Interviewer: The target is a recombinase family protein from Kribbella, and the binder is an antibody Fv with a heavy and a light chain.
Target sequence: MTGKAPAVAYVNANLLITESEVTRVRESMARFADEWGYDLDRVHVEDRTSGRSAFNAMVTQLTAEDITTVLVPSLHHFAGIGHPVEVKNHLQLLTAGRVIPTGTT
Starting design: VH: QVQLQQSGAEVKKPGSSVKVSCKASGGSLNNYIISWVRQAPGQGLEWMGGILPLLDNTNYAQKFQGRVTITADESTSTAYMELSSLRSEDTAVYYCAQNHSDIRVLYYWGKGTLVTVSS VL: SYVLTQPPSASGTPGQRVAISCSGSNSNTRYKGTHWYQQLPGAAPKLLIYSNNKRASGVPDRFSGSNSGTSASLAISRLQSEDEADYYCAARKITGIILVFGGGTKVTVL

Computed backbone of the complex, before any changes:
Amino acid sequence: MTGKAPAVAYVNANLLITESEVTRVRESMARFADEWGYDLDRVHVEDRTSGRSAFNAMVTQLTAEDITTVLVPSLHHFAGIGHPVEVKNHLQLLTAGRVIPTGTT
Amino acid sequence: QVQLQQSGAEVKKPGSSVKVSCKASGGSLNNYIISWVRQAPGQGLEWMGGILPLLDNTNYAQKFQGRVTITADESTSTAYMELSSLRSEDTAVYYCAQNHSDIRVLYYWGKGTLVTVSS
Amino acid sequence: SYVLTQPPSASGTPGQRVAISCSGSNSNTRYKGTHWYQQLPGAAPKLLIYSNNKRASGVPDRFSGSNSGTSASLAISRLQSEDEADYYCAARKITGIILVFGGGTKVTVL
């Protein structure tokens, strides 16, 4: 059995209008992970009540578990943290790995 | 070019705390890894901890866990290292350092701050 | 608790090649990449080599880095009197910002 590379995902639900959109994005990211050989361990979801605590939890998981791949629907999901390209670059600095936009809404 | 300007030398009594500052004159701290490295007289380099302010990520070497606090103030482009419960063994030069934009290791170094702990 | 081990000293005469080893534990797979710093007397450290073998900007090509197994090496070819300094290897955790230094090697130019 071939092992899949570990990954986590980040979703800013504040960019999405409905809970059904959040569900569709999560399912699409899980499908992307399966198709491209990632073992998607967790989807960190930011909502109206979390501020950036989901993002911070993701960063903690990345370094605690040495996970080098972050999936995100698009880089705009980082806009609550900082400039999207800068956040991507800093996550890649932190992990020596990649932030991969999956192309979902 | 980034220049890191550190606060001046300090003399402290055992049991007190010291807070050393490190101001980045050439840019924002928010986009960089900022680390603190100390060197006791005649000794080697010792990484104490660091911060990546944009990601709200702070880590400490186990030896200093519980005594060291590293923070950053982006509005003043200044990082801080506070070491509490000082002992004579904490007498050292304390350096701040940061990475270059695409190099993941420490590249720019401050000149160091001597902290002397004596009774 | 990751430890990088360097010889405490090395020496050579001008024009010679000096090499400094940096040994790590295989049991700690959570660290990757070897970096090298030079510290001239009275100065802050200066990055020489990063990611095993890449020279930092402005570093002469007589400084080179290499890896073999769990050991890394910094080589100084065509040794010059200004190369007399302390040299530190360092390794960074695979993820995160944690960095570990070796104990340092004093290079003496005879």
Residues are numbered sequentially along each chain. Every structure and binding outcome here is computed, not measured, so experiments could tell a different story.

Interviewer: The first design makes two heavy-chain replacements, aspartate 56 to glutamate and aspartate 102 to serine. What were the old residues doing?

Designer: Asp56, in the second CDR loop, hydrogen-bonds to the target's Asn56. Asp102, in the third, has no steady contact with the target. The pair is predicted to bind better, and becomes the working design. Glu56 keeps the bond to Asn56 and adds a salt bridge to the target's Arg52, probably because its longer acidic side chain suits that basic residue. Ser102 still makes no steady contact, so its share is unknown.

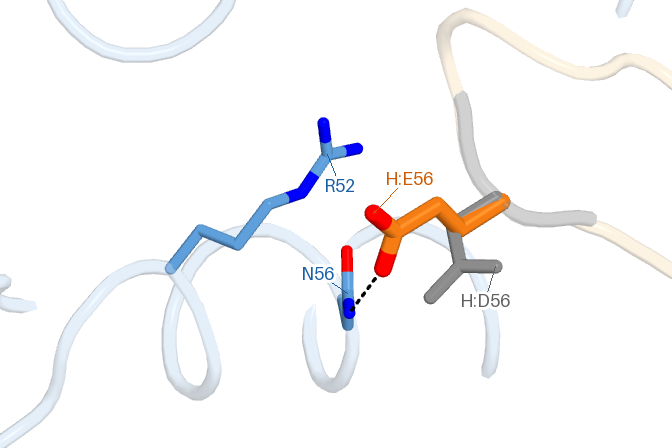
Heavy Asp56 (gray) replaced by glutamate (orange), near target Arg52 and Asn56 (blue). These views use one predicted model apiece and draw its polar contacts as dashes; only those that persist from model to model count as bonds in the text.

Interviewer: Next, heavy leucine 54 to glutamate, also in the second loop.

Designer: Leu54's backbone hydrogen-bonds to the target's Arg52, while its side chain lies against Glu86, Val87 and His90. This replacement is expected to hurt badly, so the working design stays. Glu54 keeps the backbone bond and gains a hydrogen bond to His90, but it sits close to Glu86. Two negative charges side by side are a likely reason.

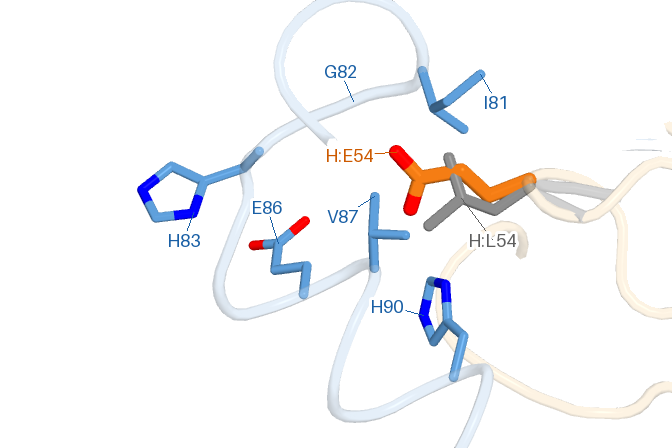
Heavy Leu54 replaced by glutamate, with target Glu86, Val87 and His90 among the residues drawn.

Interviewer: Now the light chain: threonine 95 to valine, in its third CDR loop.

Designer: Thr95 packs against the target's Thr63, Asp66 and Thr95, and hydrogen-bonds to Asp66. Without that bond, the new design is still predicted to bind better, and it is carried forward. Val95 keeps the packing and adds contact with Leu62. A nonpolar side chain probably suits this patch better, though a backbone hydrogen bond from heavy Asn31 to His90 disappears elsewhere.

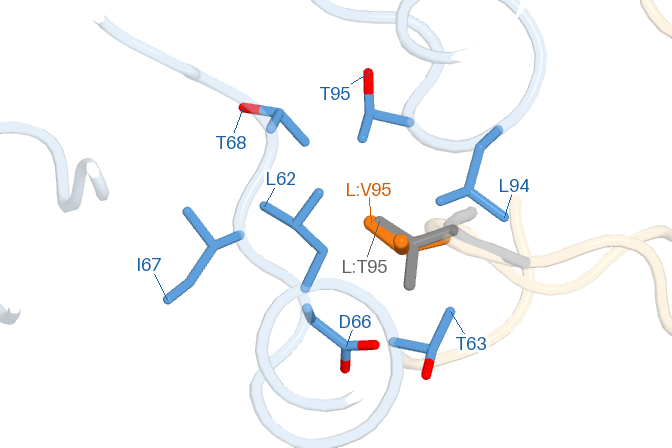
Light Thr95 replaced by valine, with target Leu62, Thr63, Asp66 and Thr95 among the residues drawn.

Interviewer: Then heavy leucine 55 to asparagine. What does that leucine touch?

Designer: It reaches the target's Phe55, His90, Leu91 and Leu94, and its backbone hydrogen-bonds to Arg52. The replacement is predicted to bind far worse and is dropped. The model cannot settle on a reliable placement for this variant, so its new contacts are unknown. A polar side chain is probably a poor match for so greasy a pocket.

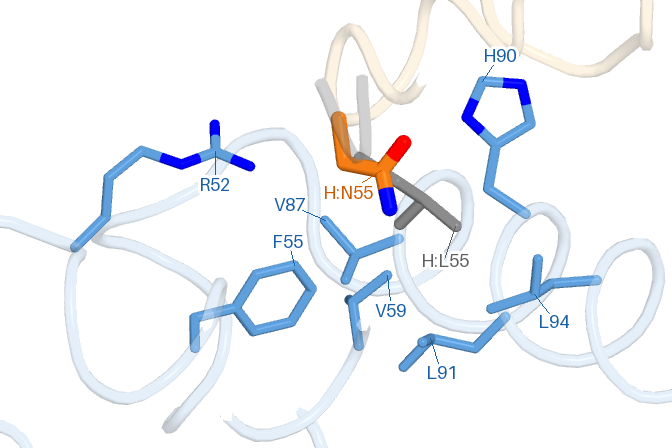
Heavy Leu55 replaced by asparagine, laid onto the earlier design's pose, with target Phe55, His90, Leu91 and Leu94 among the residues drawn.

Interviewer: The next design takes heavy tyrosine 32 to tryptophan, in the first CDR loop.

Designer: Tyr32 contributes a backbone hydrogen bond to the target's His90. Tryptophan is expected to help, and joins the working design. In this model that bond gives way to packing of Trp32 against His90 and Leu93, and light Arg92 gains a hydrogen bond to the backbone of Leu93. The larger aromatic surface is a plausible reason.

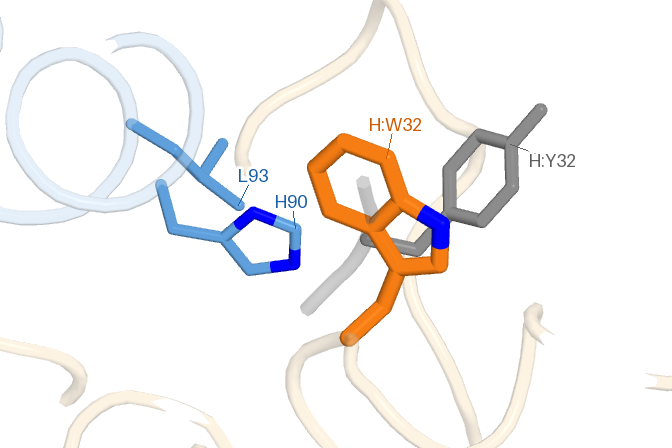
Heavy Tyr32 replaced by tryptophan, beside target His90 and Leu93.

Interviewer: And heavy isoleucine 103 to threonine, in the third loop?

Designer: Ile103 has no steady contact with the target. The design is predicted to bind better, and the replacement is kept. Thr103 itself only grazes Leu93. Its neighbor, heavy Arg104, now also bonds to the backbone of Leu94 and packs there, while losing Ala96; light Arg92 loses its bond to Leu93. The gain may come through Arg104, but that is tentative.

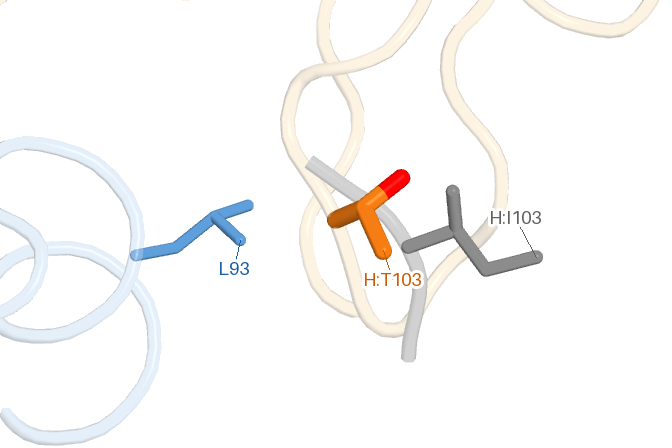
Heavy Ile103 replaced by threonine, near target Leu93.

Interviewer: Heavy asparagine 31 to lysine puts a positive charge in the first loop. What is there now?

Designer: Asn31 makes a backbone hydrogen bond to the target's His90 and packs against Leu93. The lysine design is predicted to bind worse, so the working design is unchanged. Lys31 keeps the backbone bond, packs on His90 and forms a salt bridge with Glu86, but no longer touches Leu93. These contacts don't really explain the loss.

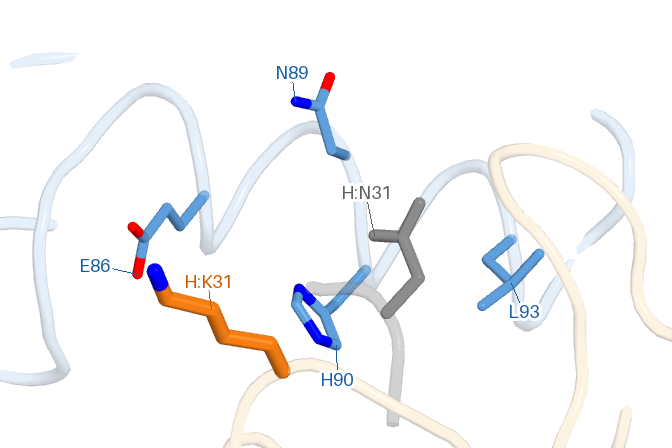
Heavy Asn31 replaced by lysine, with target Glu86, Asn89, His90 and Leu93.

Interviewer: Three replacements come together next: heavy asparagine 31 to leucine, heavy leucine 54 to lysine, and light glycine 96 to valine.

Designer: Asn31 and Leu54 have the contacts already described, and light Gly96 pairs backbone to backbone with the target's Leu94. Together the three are expected to hurt badly, and none is kept. Leu31 packs on Asn89 and His90. Lys54 keeps its backbone bond but loses Glu86 and Val87. Val96 packs on Thr63 without the Leu94 pairing, and light Lys93 loses its salt bridge to Asp66. Lost anchoring is a likely cause, but the blame can't be divided.

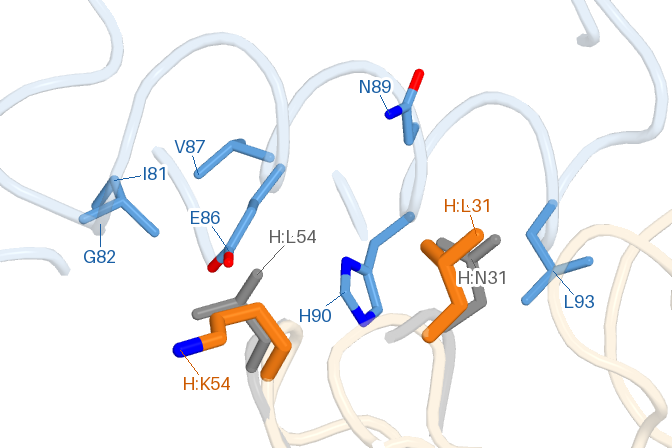
Heavy Asn31 replaced by leucine and heavy Leu54 by lysine, with target Glu86, Val87, His90 and Leu93 among the residues drawn.

Interviewer: Another pair: heavy glutamate 56 to tyrosine and light valine 95 to arginine.

Designer: Glu56 holds the target's Arg52 and Asn56, while Val95 packs on Leu62, Thr63, Asp66 and Thr95. The pair is predicted to bind far worse and is set aside. Tyr56 still packs on Arg52 but loses the salt bridge and the bond to Asn56. Arg95 gains a salt bridge with Asp66, yet the whole binder shifts, and heavy Asn57 loses Val59. The new charge pairing apparently doesn't repay those losses; which replacement matters more is unclear.

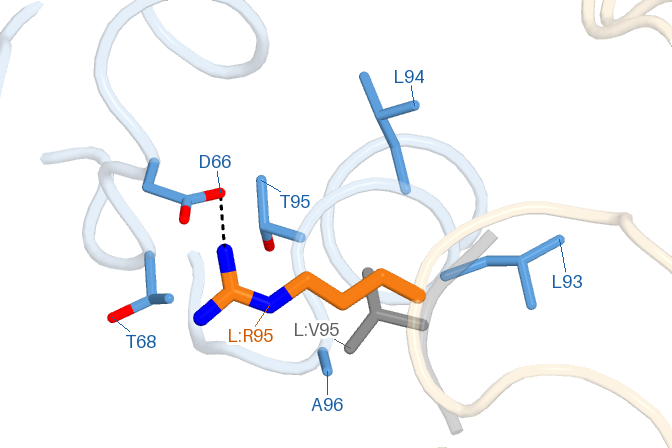
Light Val95 replaced by arginine, with the old binder laid onto the new pose and target Asp66 and Thr95 among the residues drawn.

Interviewer: The following design changes heavy leucine 52 to phenylalanine, heavy threonine 103 to isoleucine, and light valine 95 to threonine.

Designer: Leu52, in the second heavy loop, packs on the target's His90 and Leu94. Thr103 grazes Leu93, and Val95 has its usual packing. The trio is predicted to bind worse, and the working design stands. Phe52 adds contact with Leu93, Ile103 still only grazes it, and Thr95 regains its hydrogen bond to Asp66 while losing packing on Leu62. Two of these restore starting residues whose replacement had looked favorable, which may account for the drop.

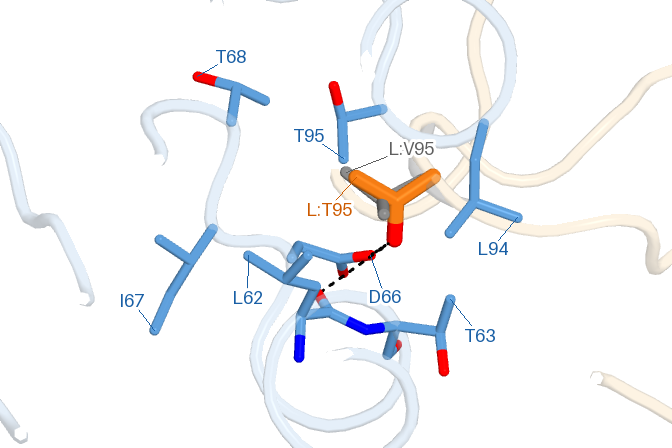
Light Val95 replaced by threonine, with target Leu62, Thr63, Asp66 and Thr95 among the residues drawn.

Interviewer: Now three in the second heavy loop: leucine 52 to tyrosine, leucine 54 to phenylalanine, and asparagine 57 to leucine.

Designer: Leu52 touches His90 and Leu94; Leu54 touches Glu86, Val87 and His90; Asn57 packs on Val59. The trio is predicted to bind better, and all three are carried forward. Tyr52 keeps its packing and adds a hydrogen bond to His90, Phe54 stays on Val87 and His90, and Leu57 reaches Thr63 as well as Val59. Backbone bonds from Asn31 and Leu55 are lost, so added aromatic and greasy contact probably compensates. No single replacement can take the credit.

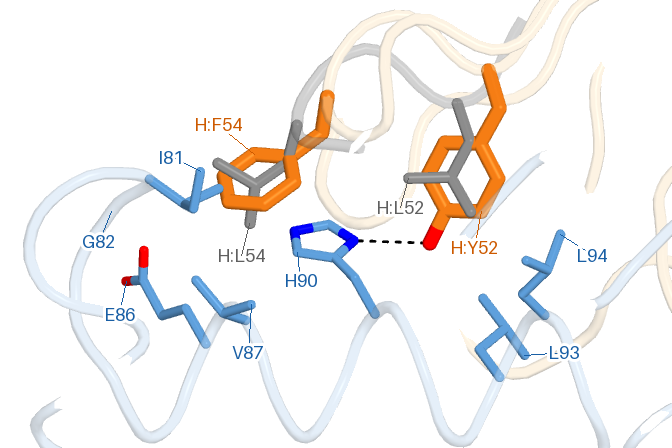
Heavy Leu52 replaced by tyrosine and heavy Leu54 by phenylalanine, with target Val87, His90 and Leu94 among the residues drawn.

Interviewer: Light glycine 96 to lysine, on its own this time?

Designer: Yes, with Gly96 still in its backbone pairing with the target's Leu94. Lysine is expected to hurt, so glycine remains. Lys96 forms a salt bridge with Asp66 and a bond to the backbone of Thr63, but the Leu94 pairing goes, and light Arg30 and Lys93 each lose a backbone anchor. Asp66 already has two positive partners, so a third probably adds little.

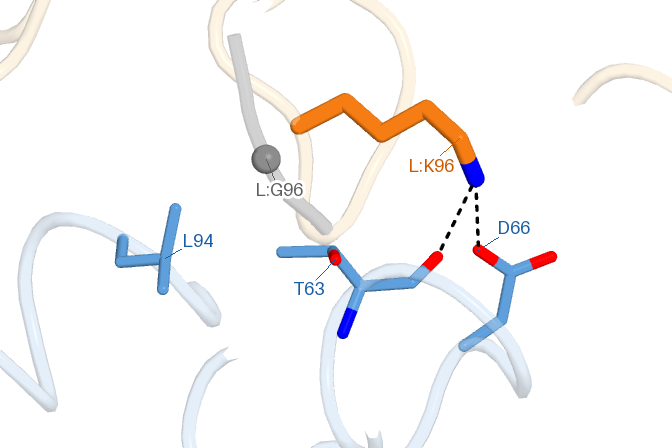
Light Gly96 replaced by lysine, with target Thr63, Asp66 and Leu94.

Interviewer: Back to heavy leucine 55, this time to aspartate.

Designer: In the working design Leu55 packs on Phe55, His90 and Leu94. Aspartate is predicted to bind far worse and is rejected. Asp55 loses all three contacts and touches Val59 instead. A charged side chain is likely out of place among these mostly nonpolar neighbors.

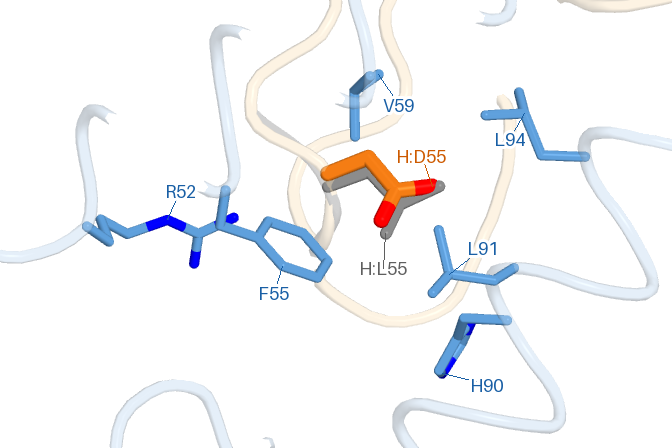
Heavy Leu55 replaced by aspartate, with target Phe55, Val59, His90 and Leu94 among the residues drawn.

Interviewer: What about heavy serine 101 to glycine, in the third loop?

Designer: Ser101 makes only a marginal contact with Leu93. The prediction is essentially unchanged, and the working design keeps serine. Gly101 touches Leu93 just as lightly, which fits a position with little direct role.

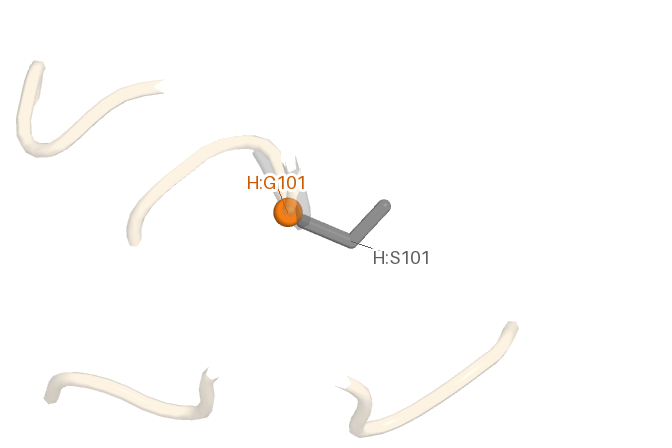
Heavy Ser101 replaced by glycine, with no target residue close enough to be drawn.

Interviewer: And heavy asparagine 31 to leucine, now alone?

Designer: Asn31 currently hydrogen-bonds to His90 and packs on Leu93. Leucine is predicted to bind about equally well, so asparagine stays. Leu31 merely brushes His90. Losing those contacts at so little predicted cost suggests they contribute modestly.

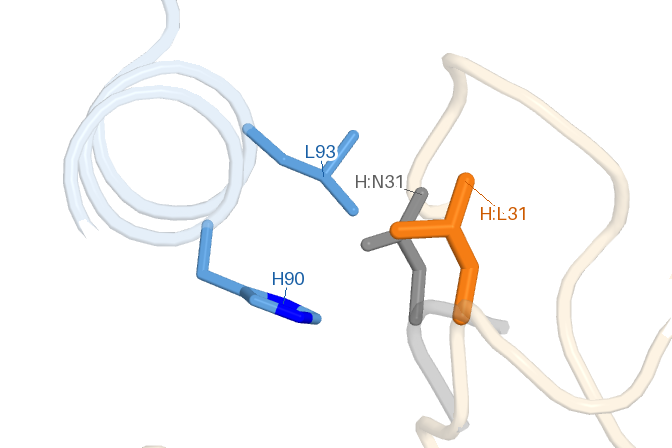
Heavy Asn31 replaced by leucine, near target His90 and Leu93.

Interviewer: Next, two light-chain neighbors: valine 95 to isoleucine and glycine 96 to tryptophan.

Designer: Val95 has its packing around Leu62, Thr63, Asp66 and Thr95, and Gly96 its pairing with Leu94. The pair is predicted to bind worse and is not adopted. Ile95 swaps Leu62 for Leu94, and Trp96 keeps the backbone pairing, but Arg30 and Lys93 lose their bonds to the target's backbone. Added bulk may disturb those anchors, though the two effects can't be separated.

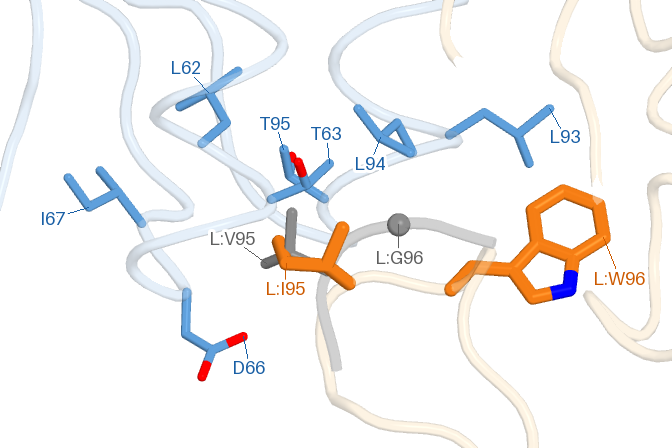
Light Val95 replaced by isoleucine and light Gly96 by tryptophan, with target Leu62, Thr63, Asp66 and Leu94 among the residues drawn.

Interviewer: So which design comes out best overall?

Designer: The one completed by heavy Tyr52, Phe54 and Leu57. It also carries heavy Trp32, Glu56, Ser102 and Thr103, and light Val95. It is predicted to bind far better than the starting design, and its interface is modelled with confidence.
Best design: VH: QVQLQQSGAEVKKPGSSVKVSCKASGGSLNNWIISWVRQAPGQGLEWMGGIYPFLELTNYAQKFQGRVTITADESTSTAYMELSSLRSEDTAVYYCAQNHSSTRVLYYWGKGTLVTVSS VL: SYVLTQPPSASGTPGQRVAISCSGSNSNTRYKGTHWYQQLPGAAPKLLIYSNNKRASGVPDRFSGSNSGTSASLAISRLQSEDEADYYCAARKIVGIILVFGGGTKVTVL

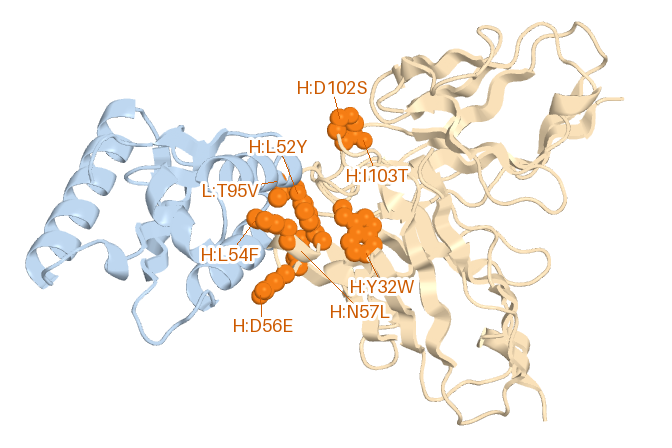
The whole final complex, target pale blue and binder pale orange, with side chains that differ from the start as orange spheres.

Interviewer: What does this target want from a binder?

Designer: The predictions favor a greasy center with charged edges. Heavy 55 is the clearest case: keep leucine there against Phe55, His90 and Leu94, since both asparagine and aspartate look far worse. At heavy 54, a nonpolar side chain is favored and glutamate, near the target's Glu86, is best avoided; phenylalanine looks good, but was only tried in company. The same caution covers tyrosine at 52 and leucine at 57. Tryptophan at heavy 32 is supported on its own.

At the edges, pair opposite charges. Heavy Glu56 suits Arg52, and light Arg30 and Lys93 hold Asp66, while heavy Arg104 grips the backbone of Leu93 and Leu94. More charge isn't automatically better: lysine at heavy 31 and at light 96 each formed a salt bridge and still looked worse.

At light 95, favor compact, nonpolar valine, which beat threonine directly; arginine and isoleucine appeared only in losing pairs. Keep glycine at light 96, where every substitute tried sat in a losing design, though only lysine was tested alone. Heavy 31 tolerates leucine, and heavy 101 seems to matter little.